Minibinder design against a YpeB-like protein from Rhodovulum

The site on this YpeB-like protein mixes greasy side chains with glutamate-bearing helices and a strand whose glycines leave the backbone accessible. A binder has to cover the nonpolar surface while accommodating the charges and hydrogen-bonding groups around it. All structures and binding effects described here were inferred by computation, and none was observed in an experiment.

Target sequence: MKTLKTLAILAVLSPATAMAESSVSASDLDKFRAAMTATNCMVNNEQQAGQVERDTGFSEAKLEAIVVELRKLGEIENMNDQGGIRLISGDCAK

Starting binder, a minibinder of 64 residues: SEIEELRRQIERIKARLQEAREEIRRRRARGDDDDADDVEAMLFVYKTQLRDLESRYEAALAAA

Here is the predicted structure of the unmutated complex.
């Protein structure tokens, strides 16, 4: 019997609508990675920060959440002497 | 020590946050809103650095 649409209905019964604010998708990470690459793999001044915000269109809270996630993935490091951050993955890897 | 170095770095980032907020206020007061927006954009960097440093500081205290 053809009950495939019944299975699809069961999958719909579990919508993840009660998620936390500031959730980060894989495409969000890719957008931020691209923006960082365009700012010479770092944000350590106002101009670079402004460019990243304009290029991604993300809010401050969203950018914070993205950096937290990328740091967990080992892709971000602090530039303590400059007060900035550096991407160290992908095209930004040595 | 590592704990004292982390404490100094935390104080430095907090000072940068305070200075940035004052600079935002000054630029907006004189009508330099585009320049103020650029300083405001830097806040996410400082906040994520502070969060990271505070987390490492707490871990270092727990391990001591």
């Amino acid at each position: 019997m053809k009950t495939l649409k019944t299975l699809a209905i069961l999958a719909v019964l579990s919508p993840a609508t009660a998620m936390a604010e500031s959730s980060v998708s894989a495409s969000d990470l890719d957008k931020f990675r691209a923006a960082m690459t365009a700012t010479n793999c770092m944000v350590n001044n106002e101009q670079q920060a402004g460019q990243v915000e304009r290029d991604t269109g993300f809010s401050e809270a969203k950018l914070e959440a993205i950096v937290v996630e990328l740091r967990k993935l080992g892709e971000i490091e602090n530039m303590n002497d400059q007060g900035g951050i550096r991407l160290i993955s992908g095209d930004c890897a040595k | 020590s590592e704990i004292e170095e982390l404490r100094r770095q935390i104080e430095r980032i907090k000072a940068r946050l305070q200075e940035a907020r004052e600079e935002i206020r000054r630029r907006r007061a004189r009508g330099d809103d585009d320049d103020a927006d650029d300083v405001e954009a830097m806040l996410f960097v400082y906040k994520t650095q502070l969060r990271d440093l505070e987390s490492r500081y707490e871990a270092a205290l727990a391990a001591a």

The binder had two helices, and the second made most of the contacts. Each step mutated the current lead, initially the starting binder, and was compared with it. Mutations always refer to the binder, and target residues are labelled as such.

Step 1. Q9L/V39A changed a first-helix glutamine that grazed target N80 and a second-helix valine that rested on target E46. Modelled in complex with the target, the variant was seemingly a stronger binder, and it became the current lead. L9 settled against target N80, while A39 kept the contact with target E46. Leucine may have covered the asparagine better, and alanine placed less greasy bulk beside an acid, but their contributions were not separated.

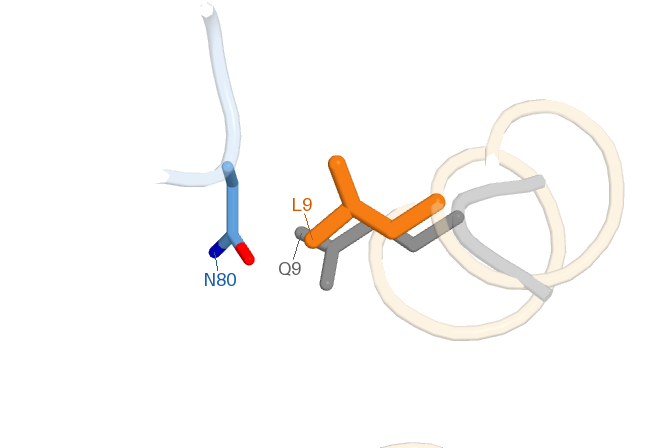
Q9L beside target N80, with the old side chain gray, the new one orange and target residues blue. Here and below, any dashes link polar atoms that lie close in one sampled model; the text counts only contacts that most of the models share.

Step 2. F44N/Y46T/K47Y/R51Y altered the middle of the second helix. F44 had lain against target F32, L63 and V67, Y46 against target G83, and R51 against target V68, while K47 formed salt bridges with target E60 and E64. The prediction was a large regression from the current lead. No reliable bound arrangement emerged. Removing both an aromatic ring from a hydrophobic patch and a positive charge from between acids was a plausible cause.

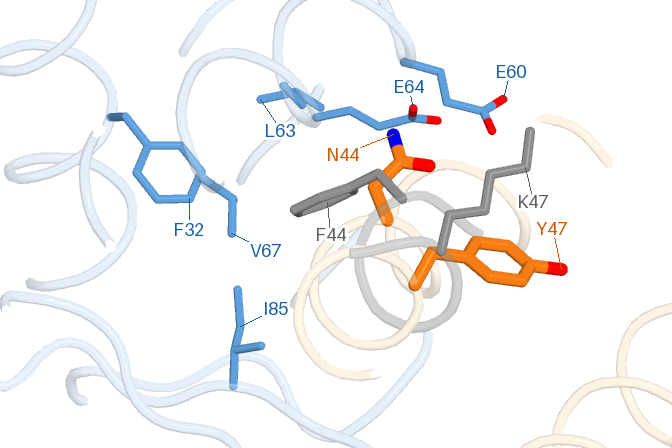
F44N and K47Y, laid onto the earlier pose, near target F32, E60, L63, E64 and V67.

Step 3. A39D/Y46N replaced the residues touching target E46 and G83, respectively. Relative to the current lead, the modelled interaction became much weaker. D39 put a negative charge close to target E46, and N46 only brushed target Q82 and G83. Binder R27 lost its salt bridge to target E46, and binder L9 and R16 lost contacts around target N80 and D81. Charge repulsion probably contributed, although losing the tyrosine could also have mattered.

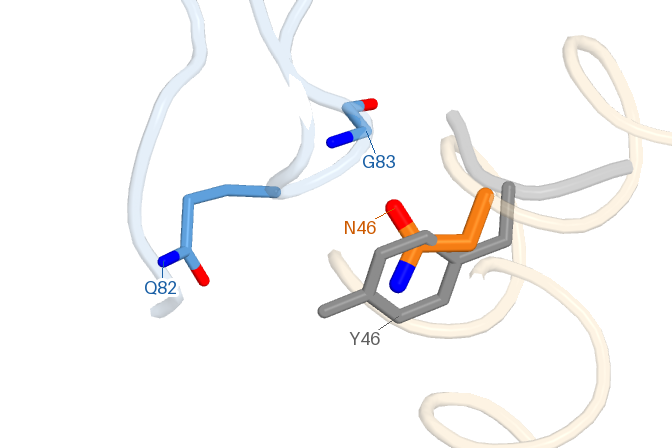
Y46N near target Q82 and G83.

Step 4. D38Q/A39S/V45L/L53V ran along the second helix. D38 and A39 had touched target E46, with D38 also paired to target R54. V45 had nestled against target V43, G84 and I85, and L53 skimmed target N78 and N80. The computed effect on binding was a large reduction. Q38 lacked the salt bridge, S39 and V53 made little contact, and L45 no longer met target G84. Leucine may have been too long for that space, since binder M42 also slipped off target V43 and N44.

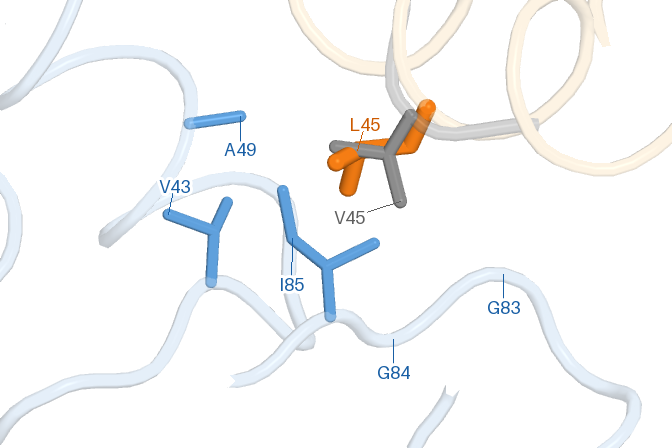
V45L among target V43, A49, G83, G84 and I85.

Step 5. R27D/D35G/D37N/M42L changed an arginine salt-bridged to target E46, aspartates in faint contact with target E46 and E53, and a methionine spread across target V43, N44, N45 and A49. Predicted binding afterwards was sharply reduced. The salt bridge vanished, and L42 lay against target N45, E46 and A49, away from V43 and N44. Charge reversal and a branched side chain at 42 were both likely costs, and glycine might have loosened the helix.

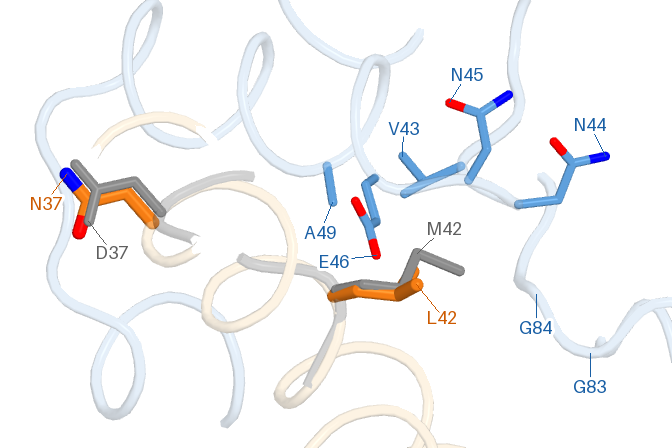
M42L and D37N near target V43, N44, N45, E46 and A49.

Step 6. V45R/Q49H replaced the valine beside target V43, G84 and I85 and a glutamine that touched target N78 and G83 and hydrogen-bonded to the target G84 backbone. This variant appeared to be a far weaker binder in the model. It could not be placed on the target with confidence. Arginine presumably forced a long, charged group into a small nonpolar space, and histidine may not have reproduced the reach of the glutamine amide.

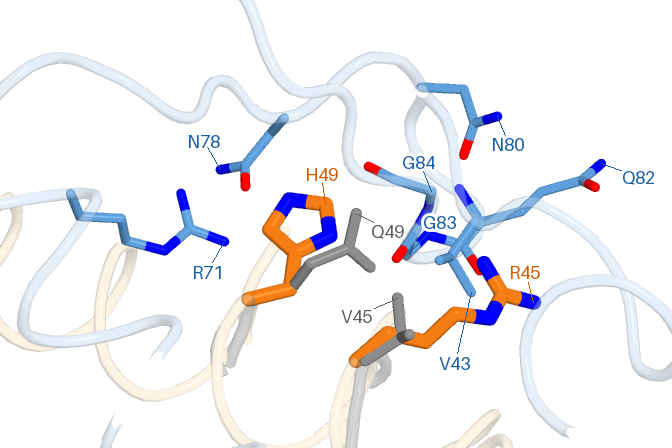
Q49H and V45R near target V43, N78, G83 and G84.

Step 7. I13Q/R16F/V45T/L53T involved both helices. I13 had no lasting contact, and R16 lay on target G83 while hydrogen-bonding to the backbone of target N80 and D81. V45 sat by target V43, G84 and I85, and L53 lightly met target N78 and N80. The computed result was essentially no change, and the current lead was kept. F16 rested on target Q82. T45 held target V43 and I85 and hydrogen-bonded to the target G83 backbone. Threonine's valine-like shape probably made it tolerable, and the R16 hydrogen bonds seemed dispensable.

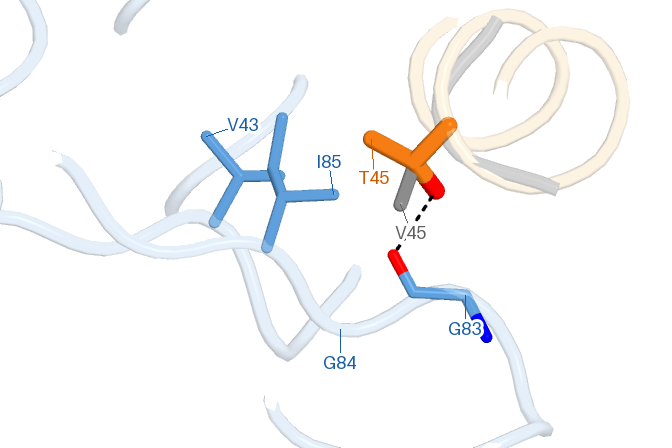
V45T beside target V43, G83, G84 and I85.

Step 8. A39E/M42I exchanged the alanine on target E46 and the methionine covering target V43, N44, N45 and A49. The interaction was predicted to be weaker than that of the current lead. E39 brought like charges together at target E46, and I42 retained only target N45 and A49. This echoed steps 3 and 5, suggesting that an acid suited 39 poorly and that a branched residue could not match methionine's reach.

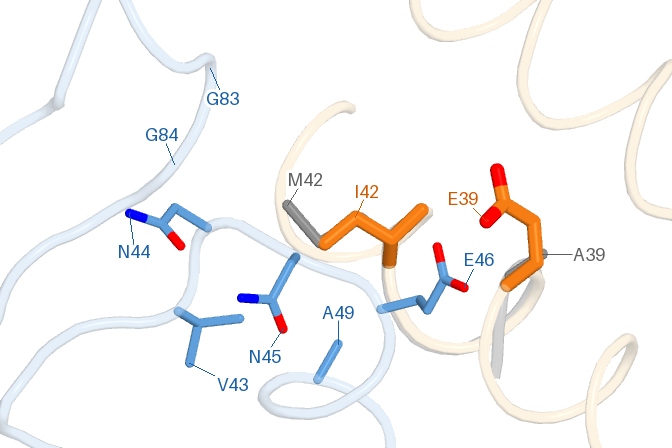
M42I and A39E near target V43, N44, N45, E46 and A49.

Step 9. R27K/A41G changed the arginine paired with target E46 and an alanine lying against target A49 and E53. The expected effect on binding was a steep reduction. K27 preserved the salt bridge, whereas G41 scarcely reached either of the alanine's partners. Glycine was therefore the likelier cause, as it removed a contacting methyl group and generally destabilizes helices, but it was not tested alone.

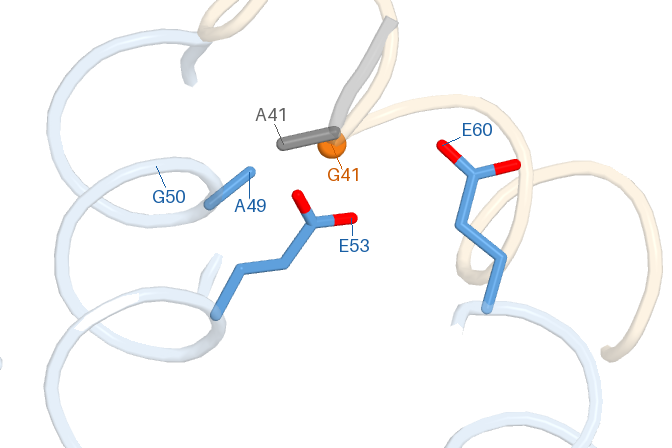
A41G near target A49, G50, E53 and E60.

Step 10. R16N/Q18R/D38L/L43F replaced R16, which bonded to the backbone of target N80 and D81, and Q18, which had no regular partner. It also replaced D38, which met target E46 and R54, and L43, which grazed target E60. Predicted binding improved, and this variant became the current lead. F43 lay against target E60, N16 and L38 made only light contacts, and R18 made no consistent one. Binder Q49 gained a hydrogen bond to the target G83 backbone and contact with target I85. The larger ring and reduced negative charge may have helped, though no mutation could be credited individually.

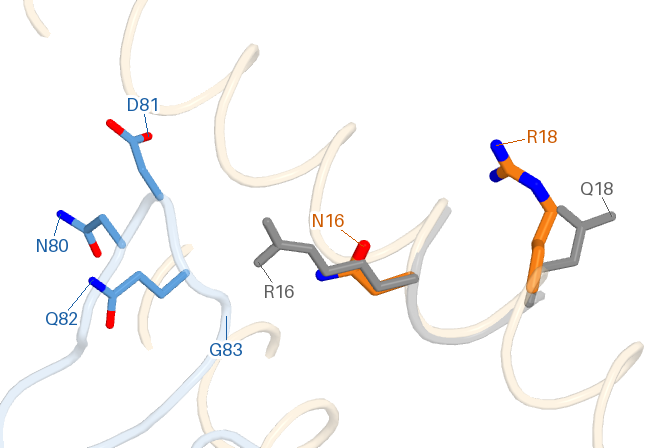
R16N and Q18R, with target N80, D81, Q82 and G83.

Step 11. E4D/L38D/M42I/T48A included one residue, E4, without a steady partner. L38 had skimmed target E46, Q47 and G50, and M42 had covered target N44, N45, E46 and A49. T48 had touched target E64 and V67, its backbone hydrogen-bonding to target R71. Binding in the model was greatly reduced. No dependable pose was found. Earlier designs had stayed docked with D38 or I42, so trimming T48, or the combined changes, may have been responsible.

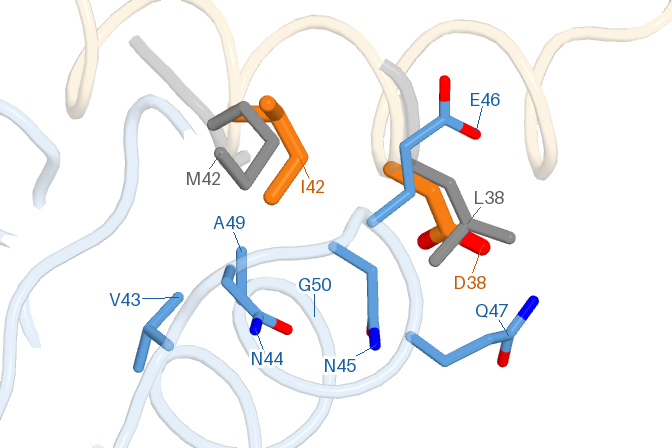
M42I and L38D, laid onto the earlier pose, near target N44, N45, E46, Q47, A49 and G50.

Step 12. R8K/L9N/A41P/F43I changed an arginine salt-bridged to target D81 and the residues resting on target N80, A49 and E60, respectively. The modelled variant looked a much weaker binder. K8 lost the salt bridge, N9 still met target N80, and I43 hardly reached target E60. P41 touched target A49, G50 and E53, but binder F44 left target F32 and V67, and binder K47 lost its pairing with target E60. Proline probably distorted the helix carrying them.

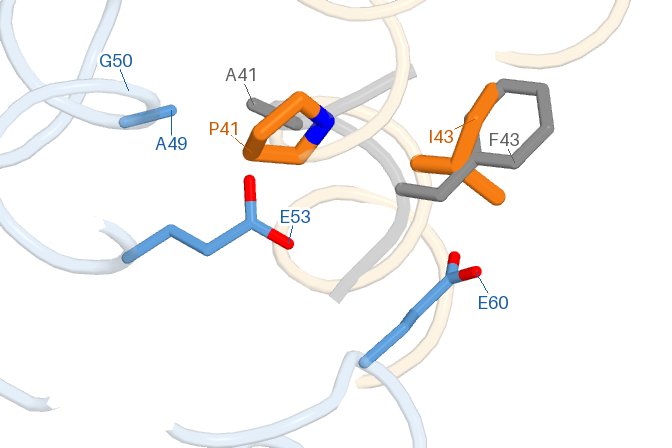
A41P and F43I near target A49, G50, E53 and E60.

Step 13. F44Y/K47R altered the ring against target F32, L63 and V67 and the lysine paired with target E60 and E64. The calculation indicated a major regression from the current lead. It gave no trustworthy complex. Since arginine retained the positive charge, suspicion fell more on the tyrosine hydroxyl, which would be costly to bury among hydrophobic side chains.

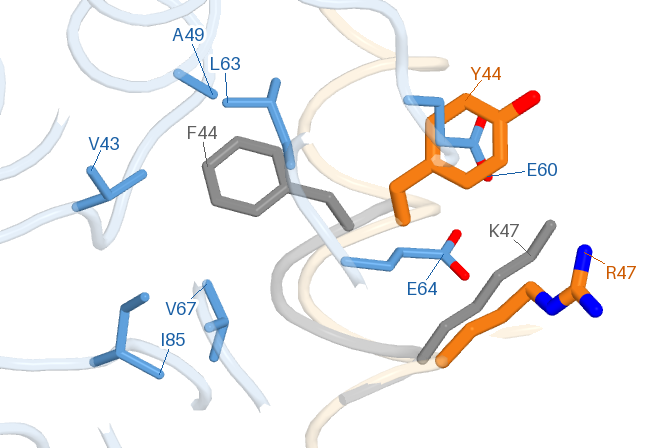
F44Y and K47R, laid onto the earlier pose, near target E60, L63, E64 and V67.

Step 14. L9M/A41Q replaced the leucine on target N80 and the alanine on target A49. The predicted interaction was far weaker than the current lead's. The binder's position was left uncertain, so contacts could not explain the loss. One possibility was that glutamine was too large for a spot where the binder helix closely approached the target.

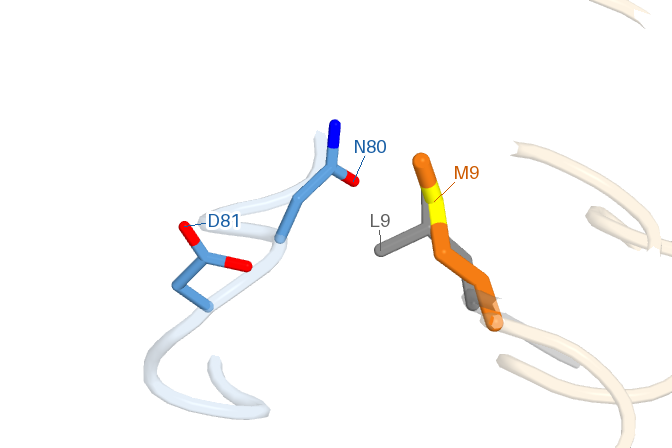
L9M, laid onto the earlier pose, beside target N80 and D81.

Step 15. I13T/F44Y changed an isoleucine that brushed target G83 and the phenylalanine on target F32, L63 and V67. The computed effect was a marked reduction in binding. No convincing pose resulted. Sharing F44Y with step 13 strengthened the case against the hydroxyl, especially as position 13 had tolerated a polar residue in step 7. Still, F44Y was not isolated.

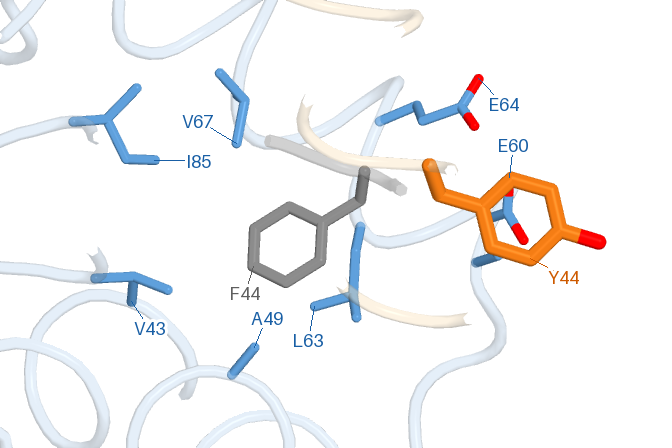
F44Y, laid onto the earlier pose, near target V43, L63, V67 and I85.

Step 16. A41F/V45I/Y46I/Q49F changed A41 on target A49, V45 on target V43, G84 and I85, and Y46, which grazed target G83. Q49 had touched target N78 and I85 and bonded to the backbone of target G83 and G84. Predicted binding fell heavily. The binder shifted, F41 met target L63, and binder F44 left its hydrophobic patch. I45, I46 and F49 kept no stable contacts. Added bulk and the missing amide probably prevented the original fit.

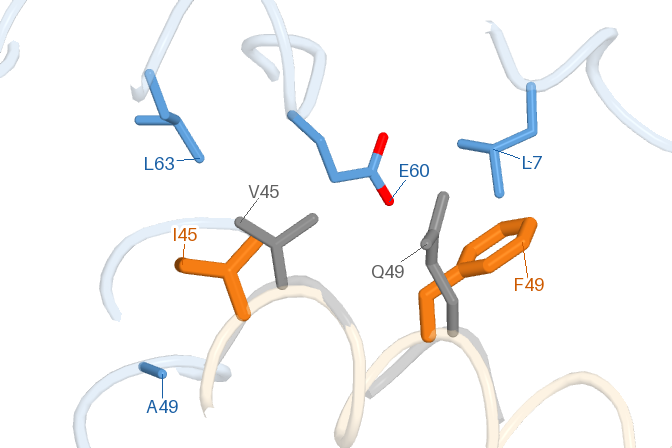
Q49F and V45I, with the old binder laid onto the new pose, and target L7, A49, E60 and L63.

The best design came from step 10 and carried Q9L/R16N/Q18R/D38L/V39A/L43F. It had a confidently modelled interface and was predicted to bind far better than the starting binder.

Final sequence: SEIEELRRLIERIKANLREAREEIRRRRARGDDDDADLAEAMFFVYKTQLRDLESRYEAALAAA

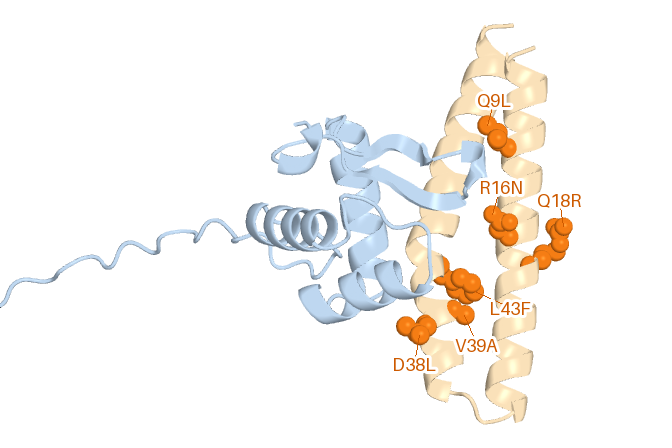
The final complex, with the target pale blue, the binder pale orange and side chains that differ from the start as orange spheres.

Because mutations always came in groups, preferences at single positions remained inferences. The predictions favored a closely fitted second helix, with phenylalanine at 44 against target F32, L63 and V67, alanine at 41 against target A49, and flexible methionine at 42 along the target loop at N44 and N45. Position 45 suited valine or similarly shaped threonine, and glutamine at 49 supplied hydrogen bonds to the backbone of target G83 and G84. T48 against target E64 and V67 completed this core.

Around it, the favored design matched charges: binder R8 and R12 with target D81, R27 with target E46, K47 with target E60 and E64, and D52 with target R71. Leucine at 9 and 38, alanine at 39 and phenylalanine at 43 accompanied the predicted gains. The predictions disfavored acids at 27 or 39 near target E46, glycine, proline or bulk at 41, branching at 42, polar groups at 44, larger residues at 45 and rings at 49.